Mutating a minibinder against lysozyme

Lysozyme target sequence: MSALPREIPDAAAELVMAWEGRRLEAYRDSGGVWTIGFGHTAPGFGKGFKISLVIALAWLLEDLQIAAERLEKRIGREVVDRLTDNQYAALLSFVFNLGAGADWTIWKLLREGRFDEVPNQMARFVHAGGVKLKGLVNRRAAEIQLWRSGPT

Starting binder sequence: DIIDERFELNAGVESEEEQLKLLKKIKKEASSDDIKKILSFSPDEMADKNLEIMKKNGFDENVKVSREGIKEMYEAFFRVLKRYPKFLDFLFSL

In silico complex, binder last:
Amino acid sequence: MSALPREIPDAAAELVMAWEGRRLEAYRDSGGVWTIGFGHTAPGFGKGFKISLVIALAWLLEDLQIAAERLEKRIGREVVDRLTDNQYAALLSFVFNLGAGADWTIWKLLREGRFDEVPNQMARFVHAGGVKLKGLVNRRAAEIQLWRSGPT
Amino acid sequence: DIIDERFELNAGVESEEEQLKLLKKIKKEASSDDIKKILSFSPDEMADKNLEIMKKNGFDENVKVSREGIKEMYEAFFRVLKRYPKFLDFLFSL
Repeated sequence: MSALPREIPDAAAELVMAWEGRRLEAYRDSGGVWTIGFGHTAPGFGKGFKISLVIALAWLLEDLQIAAERLEKRIGREVVDRLTDNQYAALLSFVFNLGAGADWTIWKLLREGRFDEVPNQMARFVHAGGVKLKGLVNRRAAEIQLWRSGPT
Repeated sequence: DIIDERFELNAGVESEEEQLKLLKKIKKEASSDDIKKILSFSPDEMADKNLEIMKKNGFDENVKVSREGIKEMYEAFFRVLKRYPKFLDFLFSL
């Protein structure tokens, strides 16, 4: 499957924008990492650096493409292509936020076509630094709602 | 003129509200030829222009950014344009 990558749904960008917030001036995140735009990190910028909305959105889409590549590496293109746009957007938001750990049960469920069990696995990812965060609970709920809103 | 406005937008020198107004102006006024002309610049040329605008607006002493960081920023921009055909439509829907 060297065909063109699956197009990123608008819903993925919209969901990540809603949960990451928009910062057009560089800031340090809680881990001390220089961050800008919609949660974007990269070398080469620091204090006082500002970007346009155009660049913030370009980095968002590139970071979503990276999330898409990570997802495809875990479940394969055939499984990706069976997702609805809303299911794909929900998983892209999930991977954007959390990465794509090789051992996660959710990948096995997806490869086996057990899509109805995916929300229960997504709902488990609500901790940062060992602490359950209400913001992560709510973010997962929004992703699960999007997952369930696809066609029957 | 519209090309210079695009570089000022990308350099992030305007408030978010003014950036949205400028973006709507570009959508309304830019031709397909204007867009092709902007896309004919290399990431190196875009970085040089960005730094020029930053210096013109007094940002060069107090802003921590490398030329390579800016170049990579524009490399990402061009990769997105090539890979995501709807990016301009999405951008203009804001």

All structures and binding effects described here are computed predictions, not measurements.

1. Do the binder mutations Lys64 to Glu, Ser66 to Thr and Leu94 to Gln outperform the starting design? Yes, predicted binding improves. Glu64 keeps the backbone hydrogen bonds to target Gly46 and Lys47, and adds packing and another hydrogen bond with Lys47. Thr66 and Gln94 preserve their predecessors' contacts. The closer fit to this target loop may help, though no mutation is tested alone. This design becomes the reference, the best so far, on which further mutations are made.

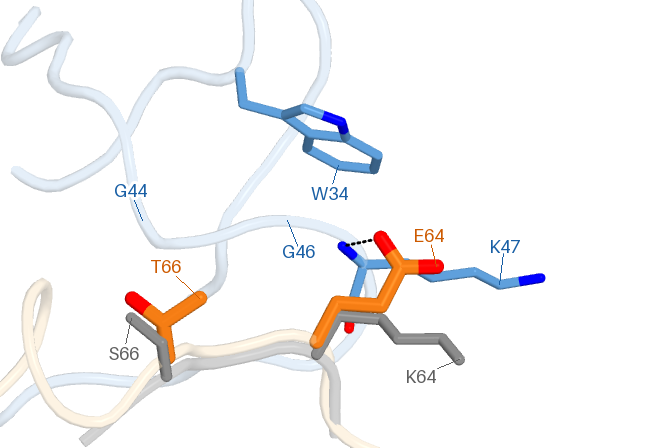
Lys64 to Glu and Ser66 to Thr near target Gly44, Gly46 and Lys47, with old side chains gray, new ones orange and target residues blue. In every panel, a dashed line is a polar contact in that particular model; the text goes by what most predictions agree on, which may be fewer bonds.

2. How does a variant with Glu8 to Arg, Lys86 to Met and Phe87 to Leu compare with the reference? It falls behind in predicted binding. Met86 loses the salt bridge to target Glu7. Where Phe87 covers target Leu57, Ala58 and Leu61, leucine reaches only Ala58, and the binder shifts. Position 8 makes no steady contact either way.

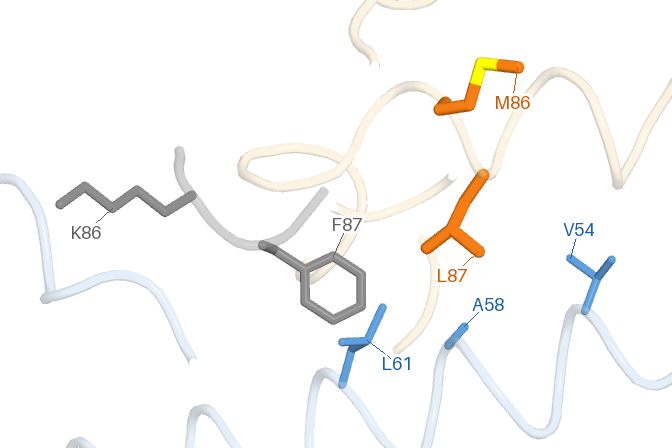
Phe87 to Leu and Lys86 to Met, with the old binder laid onto the new pose, near target Val54, Ala58 and Leu61.

3. Would Leu20 to Lys and Glu64 to Asp hurt binding? Yes, they are predicted to hurt. Lys20 brings a positive charge close to target Arg22, which may repel it. The shorter Asp64 retains the backbone pairing but drops the extra hydrogen bond to target Lys47.

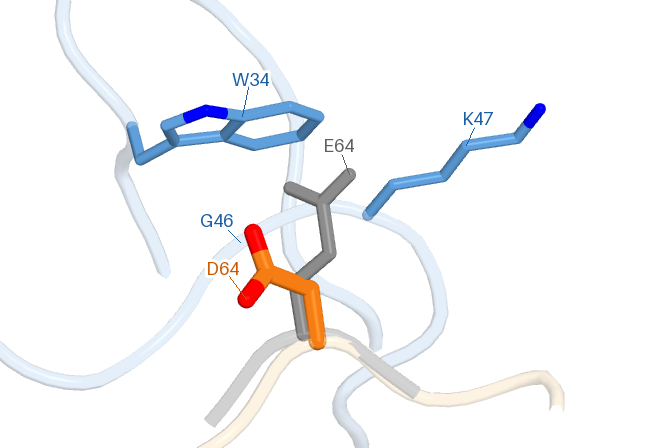
Glu64 to Asp beside target Gly46 and Lys47.

4. Would you expect Met73 to Phe and Arg83 to Leu to destabilise the complex? Yes, severely, according to the prediction, which gives no reliable binding arrangement. In the reference, Met73 rests against target Ile55 and Trp59, and Arg83 against target Pro5. A rigid ring may not fit where flexible methionine does, but there are no dependable new contacts to check.

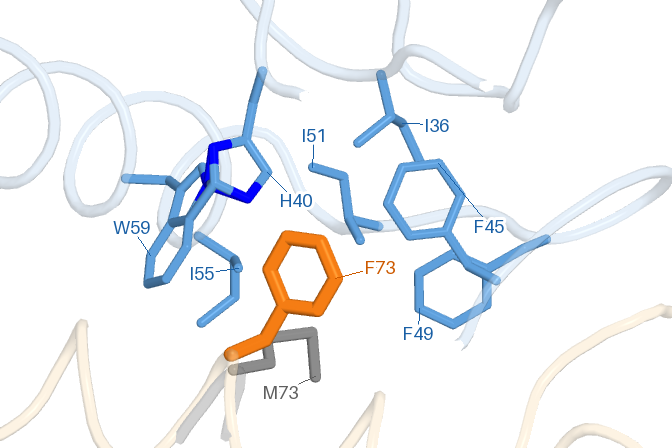
Met73 to Phe among target Phe49, Ile55 and Trp59.

5. With Gly12 to Ala and Arg83 to Glu, would the binder hold on more firmly? No, it is expected to hold about as firmly as before, and the reference stays. Gly12 only grazes the target, and Ala12 makes no steady contact. Glu83 gives up target Pro5, suggesting that this contact matters little.

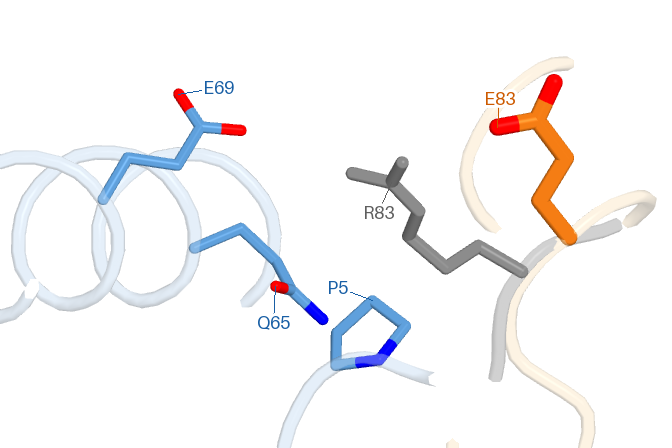
Arg83 to Glu near target Pro5, Gln65 and Glu69.

6. Do Ala76 to Glu, Phe77 to Ser and Tyr84 to Phe make the binder stickier? No, it is modelled as far less sticky and cannot be placed with confidence. The reference contacts suggest possible causes. Glu76 would put an acid beside target Glu62, Ser77 removes a ring from target Val54, Ile55 and Ala58, and Phe84 lacks the hydroxyl for a hydrogen bond to target Gln65.

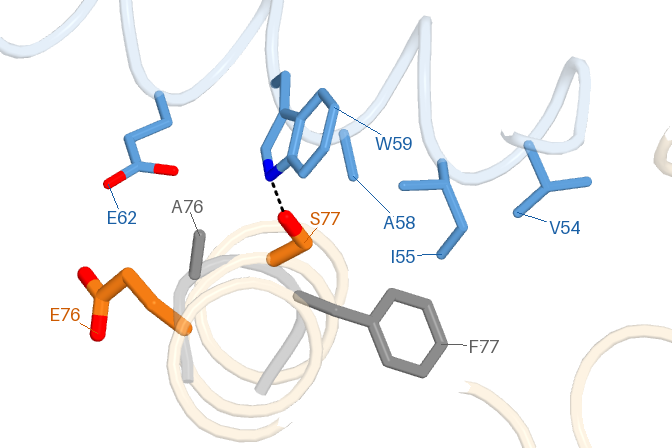
Phe77 to Ser and Ala76 to Glu near target Val54, Ile55, Ala58 and Glu62.

7. Does a variant with Phe7 to Met and Gln19 to Ala outperform the reference? No, it is predicted to underperform. Met7 loses the packing on target Val54. Ala19, small and nonpolar, loses both the contact with target Ser52 and the hydrogen bond to the backbone of target Leu53. Either loss could contribute.

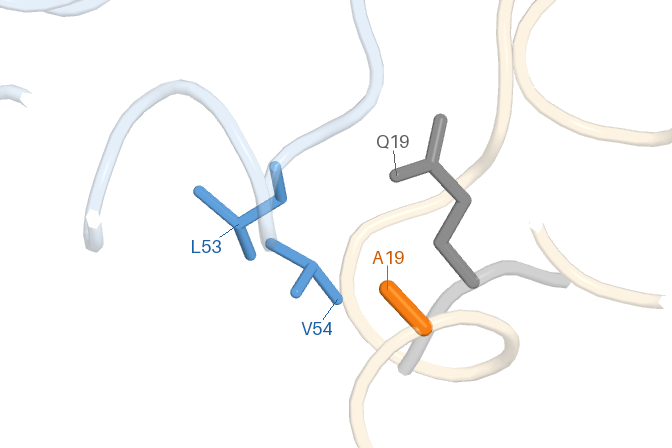
Gln19 to Ala, with the old binder laid onto the new pose, near target Leu53 and Val54.

8. How do Phe90 to Met and Gln94 to Leu stack up against the reference? They come out ahead in computed binding, and both are carried forward. Met90 keeps target Ala13 while trading Met17 and Leu57 for Asp10 and Leu61. The restored Leu94 moves from target Leu57 to Leu53, which binder Glu16, Gln19 and Leu20 now also pack against. Better burial of that hydrophobic side chain may explain the gain.

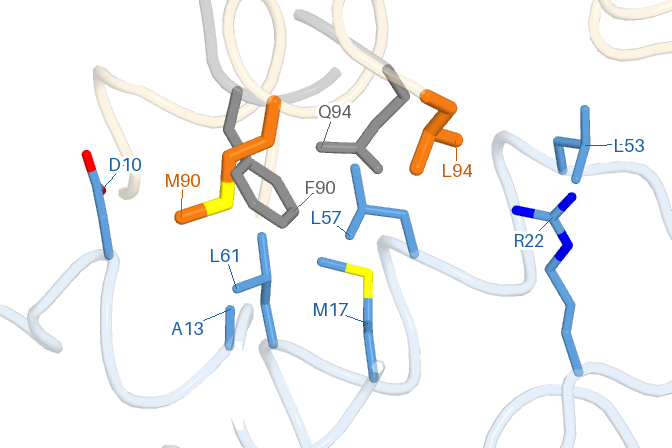
Phe90 to Met and Gln94 to Leu near target Asp10, Ala13, Leu53 and Leu61.

9. Would Ala76 to Lys, Lys86 to Arg and Leu94 to Phe harm binding? Yes, the model says they would. Lys76 adds target Trp59 to its Glu62 contact, Arg86 keeps a salt bridge to target Asp10, and Phe94 spreads from target Leu53 onto Met17 and Leu57. These wider contacts do not explain the decline.

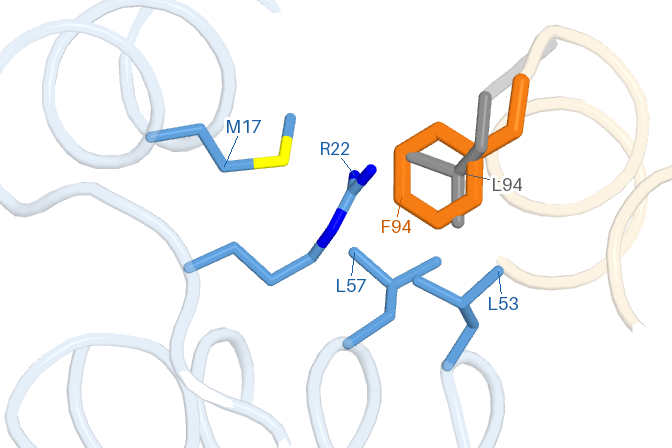
Leu94 to Phe among target Met17, Leu53 and Leu57.

10. Should Arg6 to Phe and Ala76 to Val destabilise the complex? No, they are predicted to stabilise it, and this design becomes the reference. Val76 reaches target Trp59 as well as Glu62, plausibly a good fit for a compact hydrophobic group. Binder Arg83 also gains a salt bridge to target Glu62. Position 6 has no steady contact before or after, although an indirect effect remains possible.

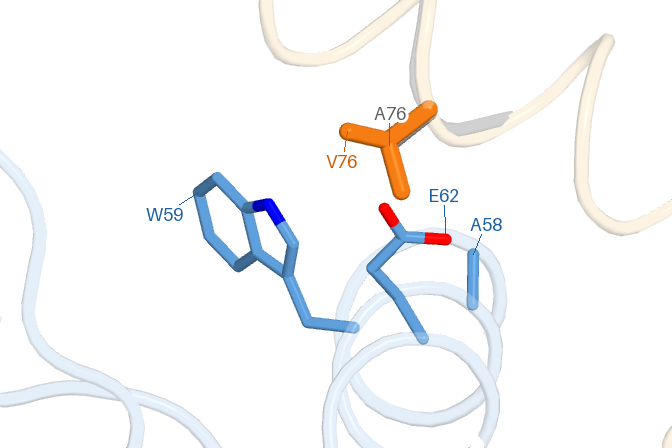
Ala76 to Val beside target Ala58, Trp59 and Glu62.

11. Would the binder grip more firmly with Leu9 to Asp and Arg83 to Ile? No, the predicted grip is about the same, so neither is kept. Asp9 leaves target Val54, and Ile83 loses the salt bridge to target Glu62. New contacts may compensate, including binder Phe6 on target Val54 and a hydrogen bond from binder Asn10 to target Ser52.

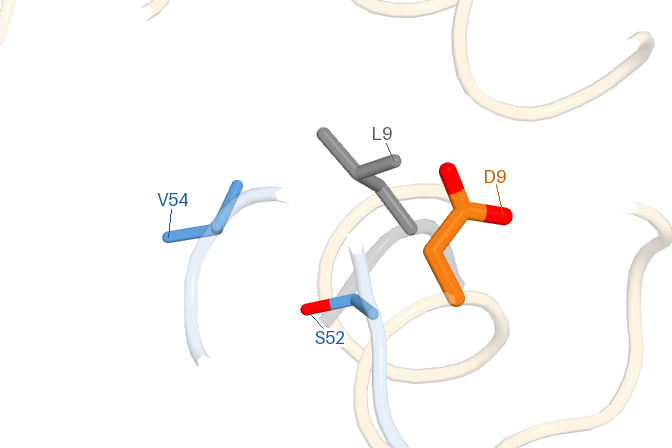
Leu9 to Asp near target Ser52 and Val54.

12. Do Ala11 to Gly and Phe77 to Tyr make the binder stickier? No, it is modelled as about equally sticky, and the reference stands. Gly11 loses only a glancing contact with target Lys50. Tyr77 keeps an aromatic ring on target Val54 and also touches Ala58, so the site seems to tolerate the hydroxyl.

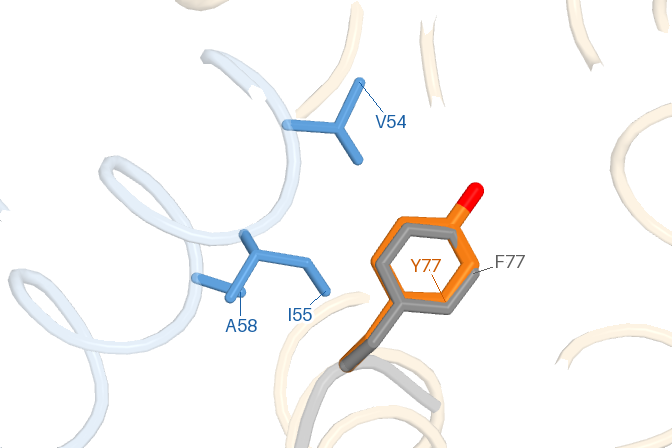
Phe77 to Tyr beside target Val54, Ile55 and Ala58.

13. Does a variant with Glu64 to Asp, Val76 to Ile and Phe87 to Val beat the reference? No, its predicted binding is weaker. Asp64 again lacks the extra hydrogen bond to target Lys47, while Ile76 keeps valine's partners. Val87 holds target Leu57 and Leu61 but loses Val54 and Ala58, probably being too small to span the patch.

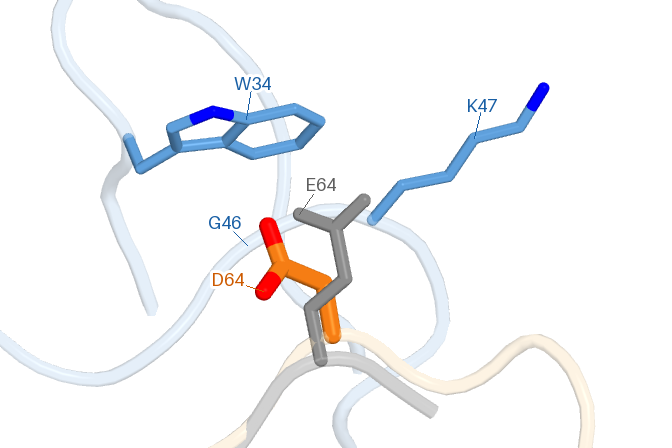
Glu64 to Asp next to target Trp34, Gly46 and Lys47.

14. Where do Val76 to Pro and Leu94 to Ala stand against the reference? They trail it in modelled binding. Pro76 still touches target Trp59 and Glu62, but proline lacks a backbone hydrogen-bond donor and may strain its helix. Ala94 loses the contact that Leu94 now makes with target Met17.

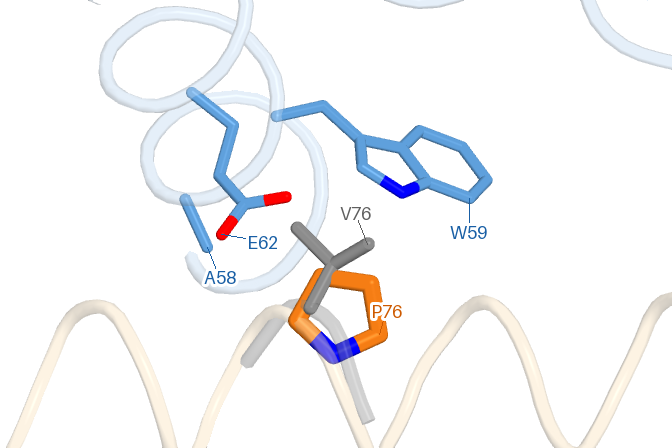
Val76 to Pro beside target Ala58, Trp59 and Glu62.

15. Would Glu16 to Leu, Gln19 to Met and Phe87 to Met hurt binding? Yes, a weaker hold is predicted. Leu16 forfeits the salt bridge to target Arg22 and the packing on Leu24. Met19 still packs but loses the hydrogen bond to target Leu53, and Met87 no longer reaches target Val54. The hydrophobic replacements apparently cannot make up for these losses.

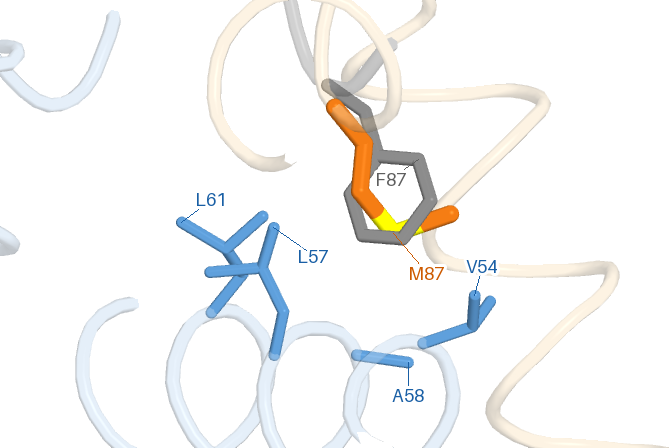
Phe87 to Met among target Val54, Leu57, Ala58 and Leu61.

16. Would you expect Arg83 to His and Pro85 to Lys to destabilise the complex? No, computed stability stays about the same, and neither is adopted. His83 loses target Glu62 and Gln65, suggesting again that this salt bridge is dispensable. Lys85, like the proline, merely brushes target Glu7.

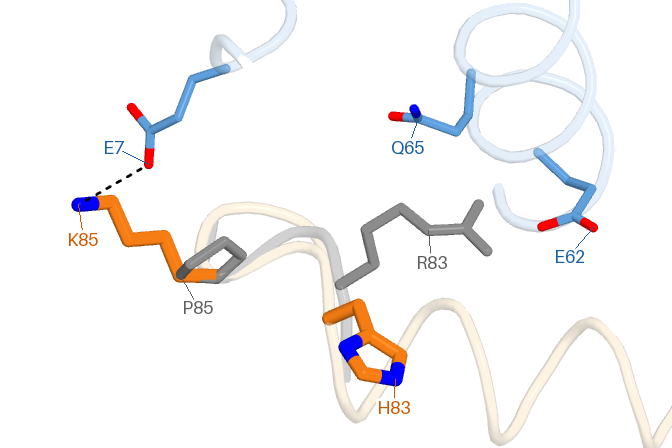
Arg83 to His and Pro85 to Lys near target Glu7, Glu62 and Gln65.

17. With Phe59 to Met and Phe77 to Tyr, would the binder hold more firmly? No, the prediction is roughly level with the reference. Met59 lies against target Lys50 as the phenylalanine does, and Tyr77 again adds target Ala58 to Val54. Both swaps preserve the existing packing, which may be why little changes.

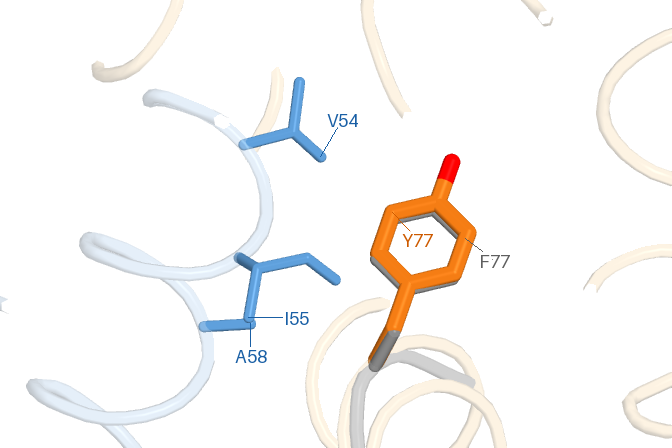
Phe77 to Tyr near target Val54, Ile55 and Ala58.

The best design overall comes from trial 10 and is predicted to bind far better than the start, with a confidently modelled interface. It carries Arg6 to Phe, Lys64 to Glu, Ser66 to Thr, Ala76 to Val and Phe90 to Met, with position 94 back at leucine.

Final binder sequence: DIIDEFFELNAGVESEEEQLKLLKKIKKEASSDDIKKILSFSPDEMADKNLEIMKKNGFDENVEVTREGIKEMYEVFFRVLKRYPKFLDMLFSL

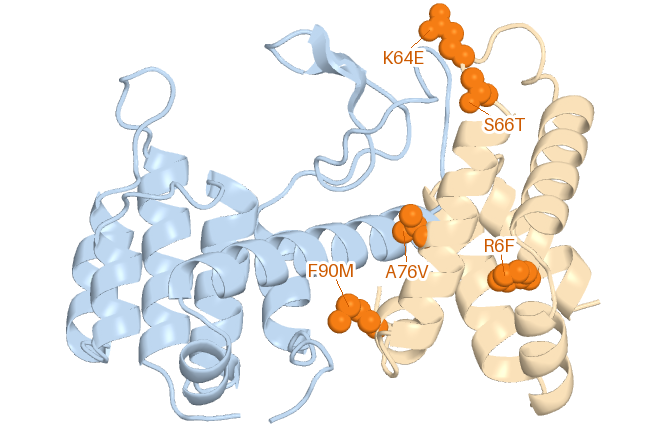
The whole final complex, with the target pale blue, the binder pale orange and side chains that differ from the start as orange spheres.

The predictions favor hydrophobic cover for the target helix running from Leu53 to Leu61. Binder Met73, Val80, Phe87, Met90 and Leu91 supply much of it, along with compact Val76 and an aromatic ring, Phe or Tyr, at 77. Every variant replacing Phe87 fares worse, though always alongside other mutations.

Around this core, the models favor binder Glu16 for a salt bridge to target Arg22, Gln19 for a hydrogen bond to target Leu53, and Glu64 for pairing with the target's Gly46 and Lys47 loop. Binder position 83 accepts several side chains.

The substitutions to be wary of, each seen only in combination, are a positive charge at binder position 20, Asp at 64, Phe at 73, Glu, Lys or Pro at 76, Ser at 77, and Ala or Phe at 94. Extra contacts alone do not ensure better predicted binding.